Side-chain replacements in a minibinder against a putative molybdenum carrier

Our target is a putative molybdenum carrier from Nitrosomonadaceae.

Target sequence: MIQRIISGGQTGADRAALDWAIANNIQQGGWCPAGRRAEDGVIPNLYCLHETPQRDYRQRTKWNVRDSDATLIITPAAELTGGSRFTQEWAQKISRPCLHVFRCNEWPEWIRIFFETNSIAILNVAGPRSSGAAGIEYFVHEVLDEMLAKSSKKTFL

Starting binder sequence: MLSEKEFKAEVKKLAKRRINLPPSKKMTEEEKDRAVDEVYARSAPGKTPEEVAAIVILAVLKAAAQ

Here is the predicted structure of the unmutated complex.
Amino acid sequence: MIQRIISGGQTGADRAALDWAIANNIQQGGWCPAGRRAEDGVIPNLYCLHETPQRDYRQRTKWNVRDSDATLIITPAAELTGGSRFTQEWAQKISRPCLHVFRCNEWPEWIRIFFETNSIAILNVAGPRSSGAAGIEYFVHEVLDEMLAKSSKKTFL
Amino acid sequence: MLSEKEFKAEVKKLAKRRINLPPSKKMTEEEKDRAVDEVYARSAPGKTPEEVAAIVILAVLKAAAQ
């Protein structure tokens, strides 16, 4: 059962995940860069993020992967670029469970099985910035809604 | 048009980095190769390597859950 959603607080996938957690009364948080940096400016204090010592986006990404039970990378298409590729590579390097979700017929069942296979209380969410993927916020919410719906069916055991 | 070998190589490339599972749940490279061969034989007509990779990812997840 998911107890907490974390992300880096960036626009797009990161922010959508935190907004989703707030809307669903799930704890939200994570690491953001020093200065609460994002492409749209200073991250609002509504988001319960802690600053890493460095302004670099990669440090907070590494720490969010480390401090979660699993990472879900959500992109509109199968190609991984930029920070999303870095996240996947780092999760693999430090042996953290990780699933890359992109639009296809199979992703809902990927979600169901991944969360059944792994004991996940703290989920890190990553993906592109708003400027890099129009509509990513909607897809993130769609994926997390699917995760929550499948998880609720399992709570009776 | 990709040969079968080139198609399967692209499928393996696309699927390889999409899942990282705990060591106790990981498939061997040989098991992954068999999954690609089986999905290719069953599903490849009319599909792109990306579409076949998505089905391979599902097969890998199902195997890990058993």

All the structures and binding outcomes we discuss are computational predictions, not experimental measurements.

1. We begin with A54L, in the binder's third helix. Ala54 rests against the target's Cys104, Glu106 and Trp110, and its backbone forms a hydrogen bond with that tryptophan. By the model, this candidate is far less likely to bind than the starting design, which remains the parent sequence. No reliable bound arrangement emerges, so we can only infer that leucine is too bulky for such a close approach.

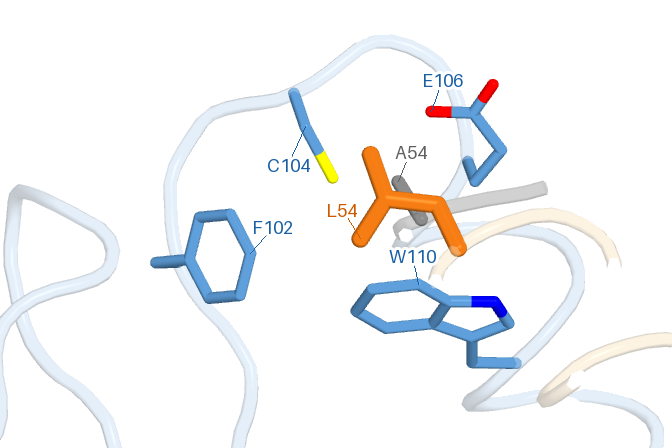
A54L beside target residues Phe102, Cys104, Glu106 and Trp110, with the old side chain in gray, the new one in orange and the target's residues in blue. Throughout, dashed lines are the polar contacts of just the one model drawn; the text follows the consensus of the predictions, so the two can differ.

2. Next is L21M, in a binder loop, where Leu21 leans on the target's Phe114. Predicted affinity is about unchanged, and we keep the parent sequence. Methionine finds no stable partner. Elsewhere, binder Ala54 gains contact with target Phe102, while binder Leu61 loses Phe114. The contact made by Leu21 may therefore be dispensable, at least when another hydrophobic residue takes its place.

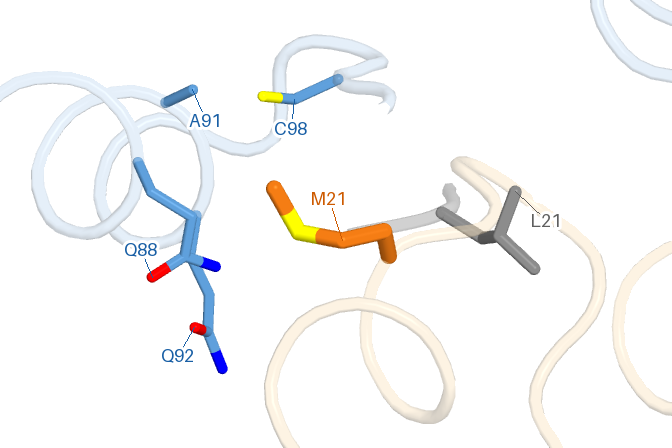
L21M, with the earlier binder superimposed on the new pose, near target residues Gln88, Ala91, Gln92 and Cys98.

3. R18P takes us to the binder's first helix. Arg18 lies against the target's His100 and hydrogen-bonds to it, both through the side chain and backbone to backbone; it also bonds to the backbone of target Ala78. The candidate is far inferior by the score. Proline merely grazes target Cys98, and binder Pro22 and Leu61 lose target Pro97 and Phe114, respectively. With no amide hydrogen and a constrained ring, proline probably disrupts the pairing with the target's strand.

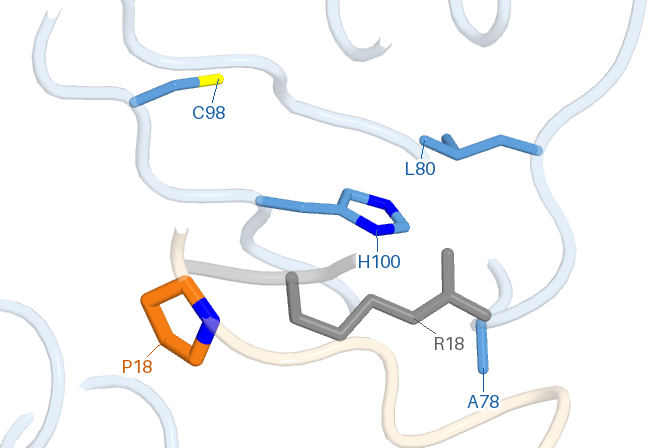
R18P with target residues Ala78, Leu80, Cys98 and His100.

4. Now consider A65Y, near the end of the binder's third helix, where Ala65 only brushes the target's Ile113 and Thr117. This replacement is expected to reduce affinity sharply. Yet tyrosine settles against both residues and forms a hydrogen bond with target Asn118. Binder Leu61 loses target Phe114, but that also happens with L21M at no apparent cost, so the contacts do not explain the result.

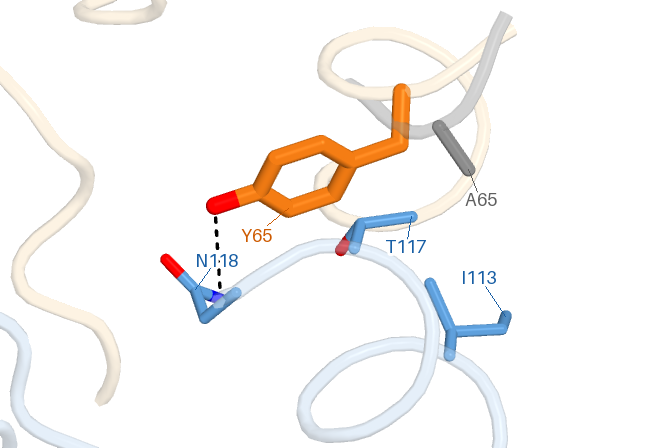
A65Y with target residues Ile113, Thr117 and Asn118.

5. In the same helix, I55N replaces an isoleucine that sits against the target's Glu106. The model finds this candidate less likely to bind than the parent sequence. Asparagine hardly reaches the glutamate, although binder Arg18 adds a contact with target Ala78. A plausible reading is that isoleucine covers the nonpolar stem of Glu106 better than a small polar side chain can.

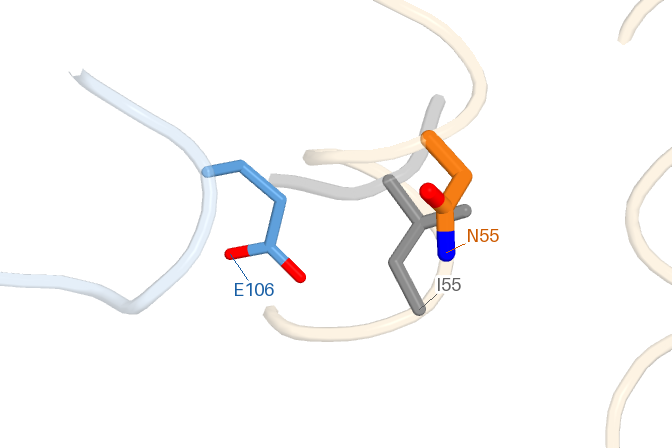
I55N beside the target's Glu106.

6. I19V shortens a binder loop residue that makes only glancing contact with Cys98 and Leu99 on the target's strand. The candidate is superior by the score and becomes the parent sequence. Valine touches the same residues just as lightly, so the contacts offer no explanation. Perhaps the smaller branched side chain sits more comfortably between binder residues 18 and 20, whose backbones pair with that strand.

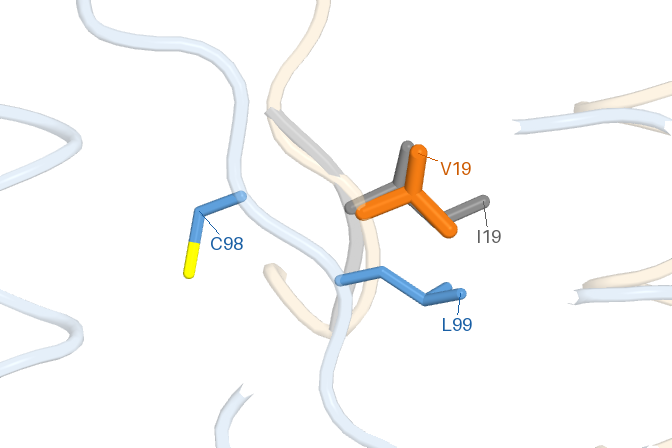
I19V with target residues Cys98 and Leu99.

7. R17E reverses a charge in the binder's first helix. In the new parent sequence, Arg17 forms a salt bridge with the target's Glu89, rests on its Gln92 and makes a backbone hydrogen bond to its Gln88. By the model, the candidate is about as likely to bind, and arginine stays. Glutamate retains only the backbone bond, but small adjustments nearby, including a bond from the backbone of binder Lys16 to target Gln92, may compensate. The salt bridge seems inessential.

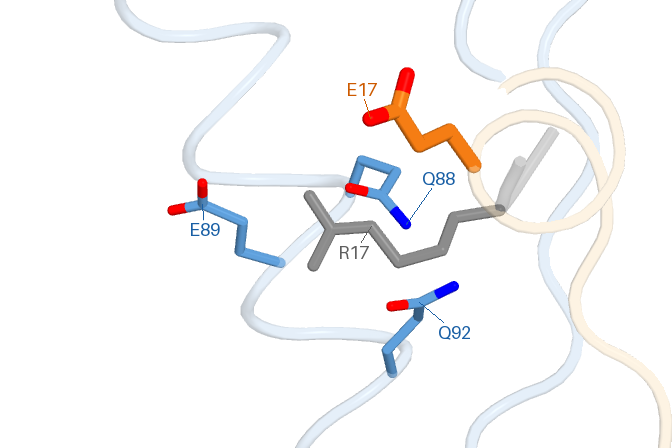
R17E with target residues Gln88, Glu89 and Gln92.

8. Back in the binder's third helix, L58R replaces a leucine lying across the target's Glu109 and Trp110. We see a large drop in expected affinity. Arginine contacts target Glu106 and Glu109 and forms a salt bridge with Glu106, but it leaves the tryptophan. An exposed ion pair, which must compete with water, is probably poor compensation for hydrophobic contact with that ring.

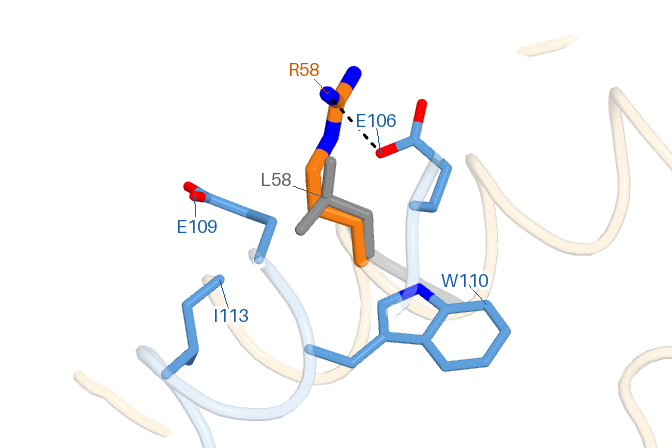
L58R with target residues Glu106, Glu109, Trp110 and Ile113.

9. R17P returns to the binder arginine that engages the target's Gln88, Glu89 and Gln92. By the score, this candidate is far inferior to the parent sequence. Proline keeps the backbone bond to Gln88 and rests against that residue, but the binder shifts position, its Lys25 leaving target Thr117 and its Ile55 leaving target Glu106. Since glutamate is tolerated here, proline's restricted backbone is a likelier cause than the missing positive charge.

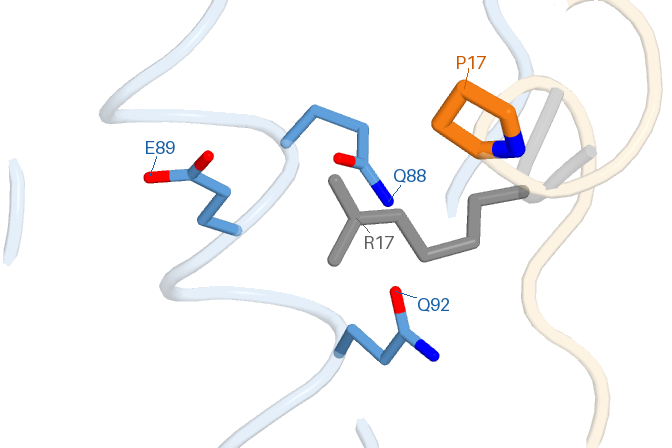
R17P with target residues Gln88, Glu89 and Gln92.

10. With A65P we revisit the binder alanine that lightly touches the target's Ile113 and Thr117. The model rates binding as much less likely. Proline holds no lasting contact with the target. Both tyrosine and proline favor helices less than alanine does, so this position may matter mainly for the shape of the helix end, though the contacts cannot establish that.

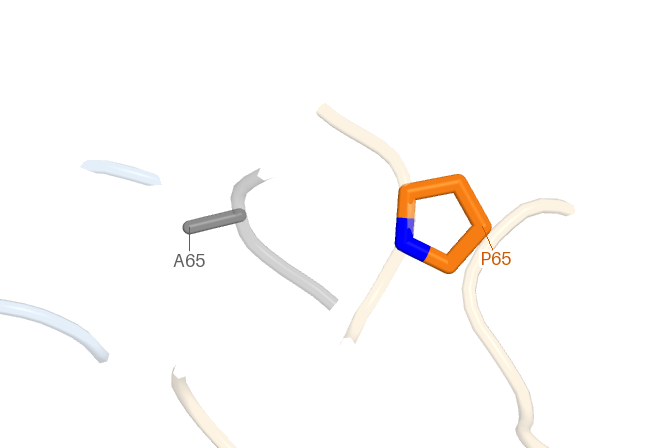
A65P, with the earlier binder superimposed on the new pose and no target residue near enough to be drawn.

11. A54H puts a ring where binder Ala54 meets the target's Cys104, Glu106 and Trp110. The replacement is expected to reduce affinity greatly. Histidine preserves those contacts, reaches target Phe102 and adds a hydrogen bond to Glu106. However, binder Arg18 loses its side-chain bond to target His100, and binder Ile55 and Ile57 lose target Glu106 and Phe102, respectively. As with leucine, extra bulk probably keeps the helix from seating well.

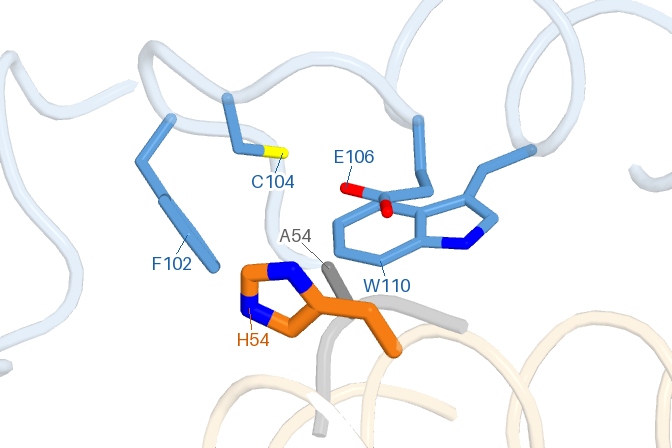
A54H with target residues Phe102, Cys104, Glu106 and Trp110.

12. L58N exchanges the binder leucine on the target's Glu109 and Trp110 for a polar residue of similar shape. This candidate is far less likely to bind, by the model, and cannot be placed on the target with confidence. Taken together with arginine, asparagine suggests that the position needs a nonpolar surface against the tryptophan.

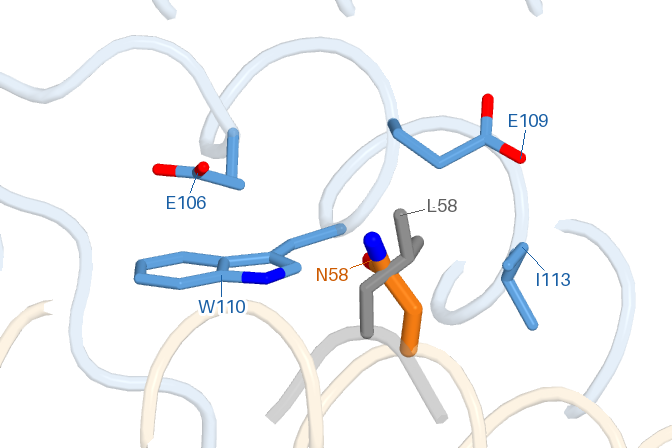
L58N with target residues Glu106, Glu109, Trp110 and Ile113.

13. A64E adds a charge late in the binder's third helix, where Ala64 just skims the target's Thr117. The result is far inferior by the score. The predicted complex is too uncertain to give us contacts to interpret. Glutamate might crowd this edge of the interface or disturb the binder's own fold, but either is conjecture.

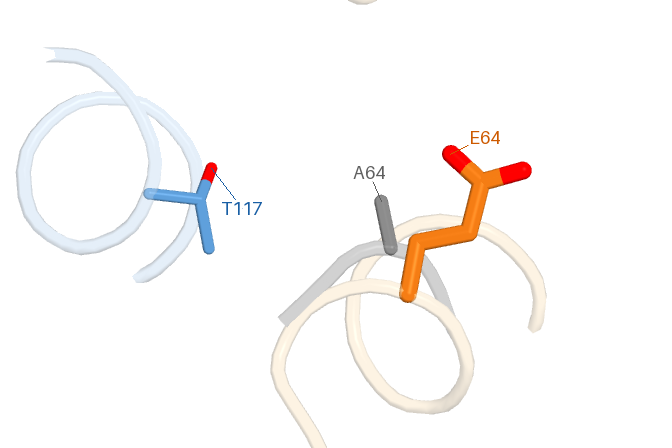
A64E beside the target's Thr117.

14. R18Y replaces the binder arginine that lies on the target's His100 and hydrogen-bonds to it and to the backbone of target Ala78. It is expected to enhance affinity, and joins I19V in the parent sequence. Tyrosine gives up the side-chain bonds, keeps the backbone pairing with His100, and nestles against Ala78 and Phe102 in the target's loops. Binder Arg17, Val19 and Leu58 also gain contact with target Leu80, Leu99 and Glu106, respectively, while binder Ala54 and Ile57 lose target Cys104 and Phe102. The aromatic ring likely suits this nonpolar patch while preserving the backbone bond that proline loses.

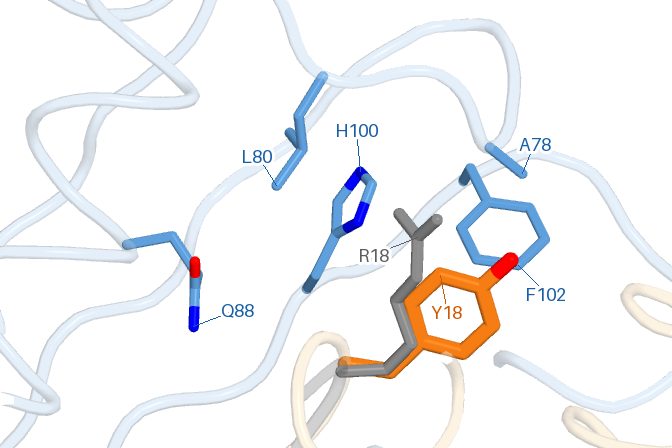
R18Y with target residues Ala78, Leu80, Gln88, His100 and Phe102.

15. I57V trims a residue of the binder's third helix that rests on the target's Trp110. By the model, the candidate is more likely to bind, so we carry it forward as the parent sequence. Valine touches the same tryptophan, and no change in contacts accounts for the gain. The shorter side chain may simply fit this tight region with less strain.

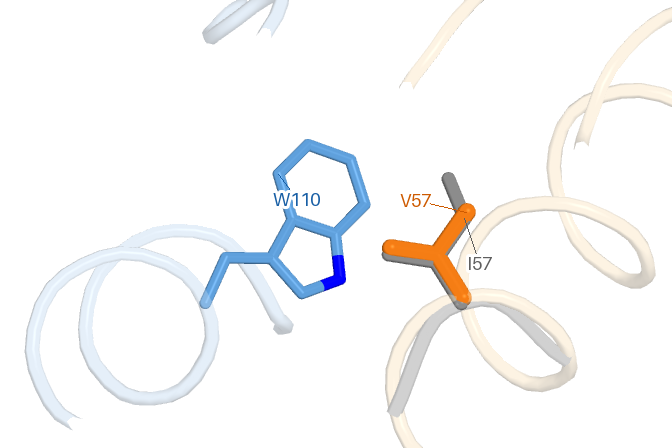
I57V beside the target's Trp110.

16. One helical turn along, L61T replaces a binder leucine that spans Trp110, Ile113 and Phe114 on the target's helix. Expected affinity falls steeply, and the model settles on no convincing complex. Threonine is shorter, partly polar and less comfortable in a helix, so it probably cannot fill this hydrophobic patch as leucine does.

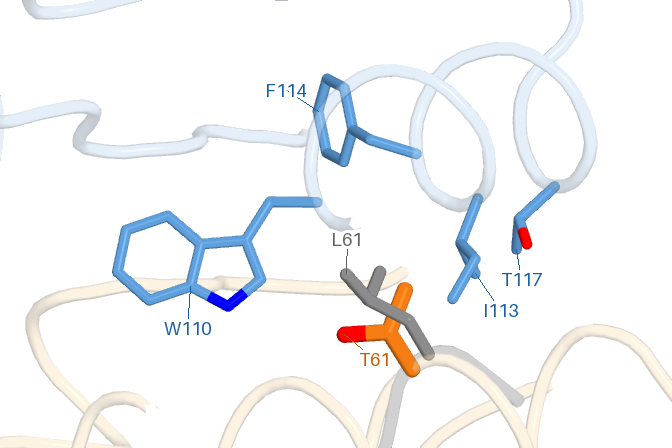
L61T with target residues Trp110, Ile113, Phe114 and Thr117.

17. A54H comes up again, now on a parent sequence carrying Tyr18 and Val57. Here binder Ala54 touches the target's Glu106 and Trp110, with its backbone bonded to the latter. The candidate is inferior by the score, though by a smaller margin than before. Histidine adds target Phe102 and Cys104 and a hydrogen bond to Glu106, while binder Arg17 loses its hold on target Leu80 and Gln88. Again, making room for a larger residue seems to cost contacts elsewhere.

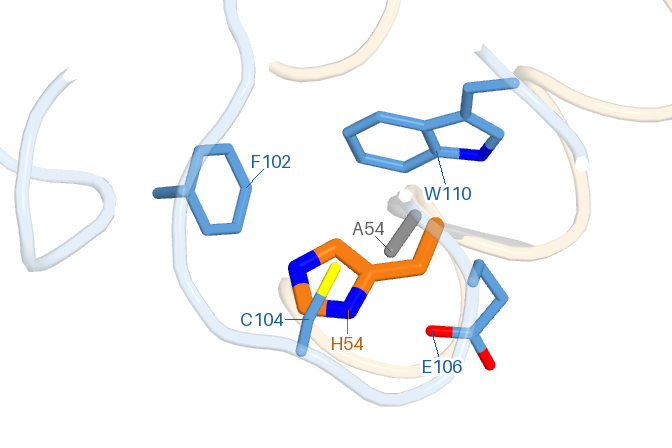
A54H among the target's Phe102, Cys104, Glu106 and Trp110.

18. L61I swaps the binder leucine on the target's Trp110, Ile113 and Phe114 for its isomer. This replacement is expected to reduce affinity, and leucine stays. Isoleucine keeps Trp110 and Ile113 but misses Phe114. Like threonine, it branches next to the backbone, which suggests that leucine's shape and helix preference matter here along with its hydrophobicity.

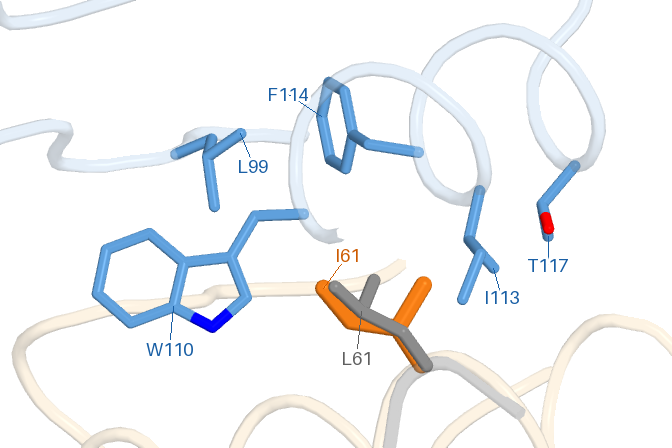
L61I with target residues Leu99, Trp110, Ile113, Phe114 and Thr117.

The highest-ranked variant in the series is candidate 15, which combines I19V, R18Y and I57V. It is far superior to the starting design by the score, and its interface is predicted with confidence.

Final binder sequence: MLSEKEFKAEVKKLAKRYVNLPPSKKMTEEEKDRAVDEVYARSAPGKTPEEVAAIVVLAVLKAAAQ

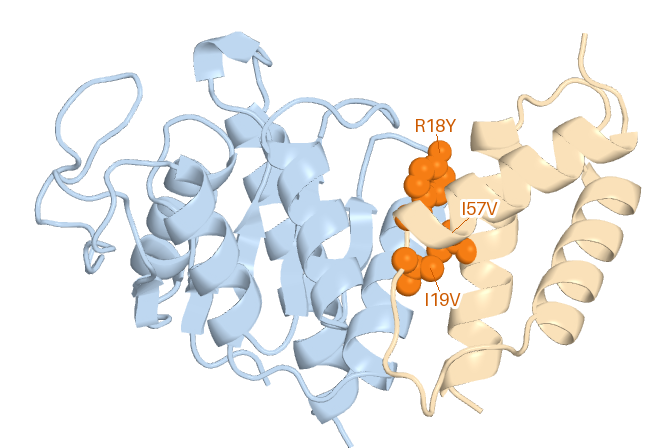
The whole final complex, with the target in pale blue, the binder in pale orange and the side chains that differ from the start as orange spheres.

So what does this target want from a binder? The predictions favor, first, a closely fitted nonpolar helix face against the target's Trp110, Ile113 and Phe114. On the binder, that means a small alanine at 54, valine in preference to isoleucine at 57, and leucines at 58 and 61, with Ile55 preferred to a polar asparagine alongside them.

Second, they favor backbone pairing with the target's strand, binder Tyr18 with target His100 and binder Asn20 with target Cys98, although Asn20 itself is never varied. An aromatic ring at binder position 18 suits the target's Ala78 and Phe102, and valine is preferred at 19. Binder position 17 tolerates a charge reversal, and 21 accepts methionine.

The predictions argue against bulk at binder position 54, polar or charged residues at 58, branching next to the backbone at 61, and proline at 17, 18 or 65. They also prefer alanine to glutamate at 64 and to tyrosine at 65. Several candidates gain a hydrogen bond or salt bridge and still lose predicted affinity, so judge each new contact by how the rest of the interface fits around it.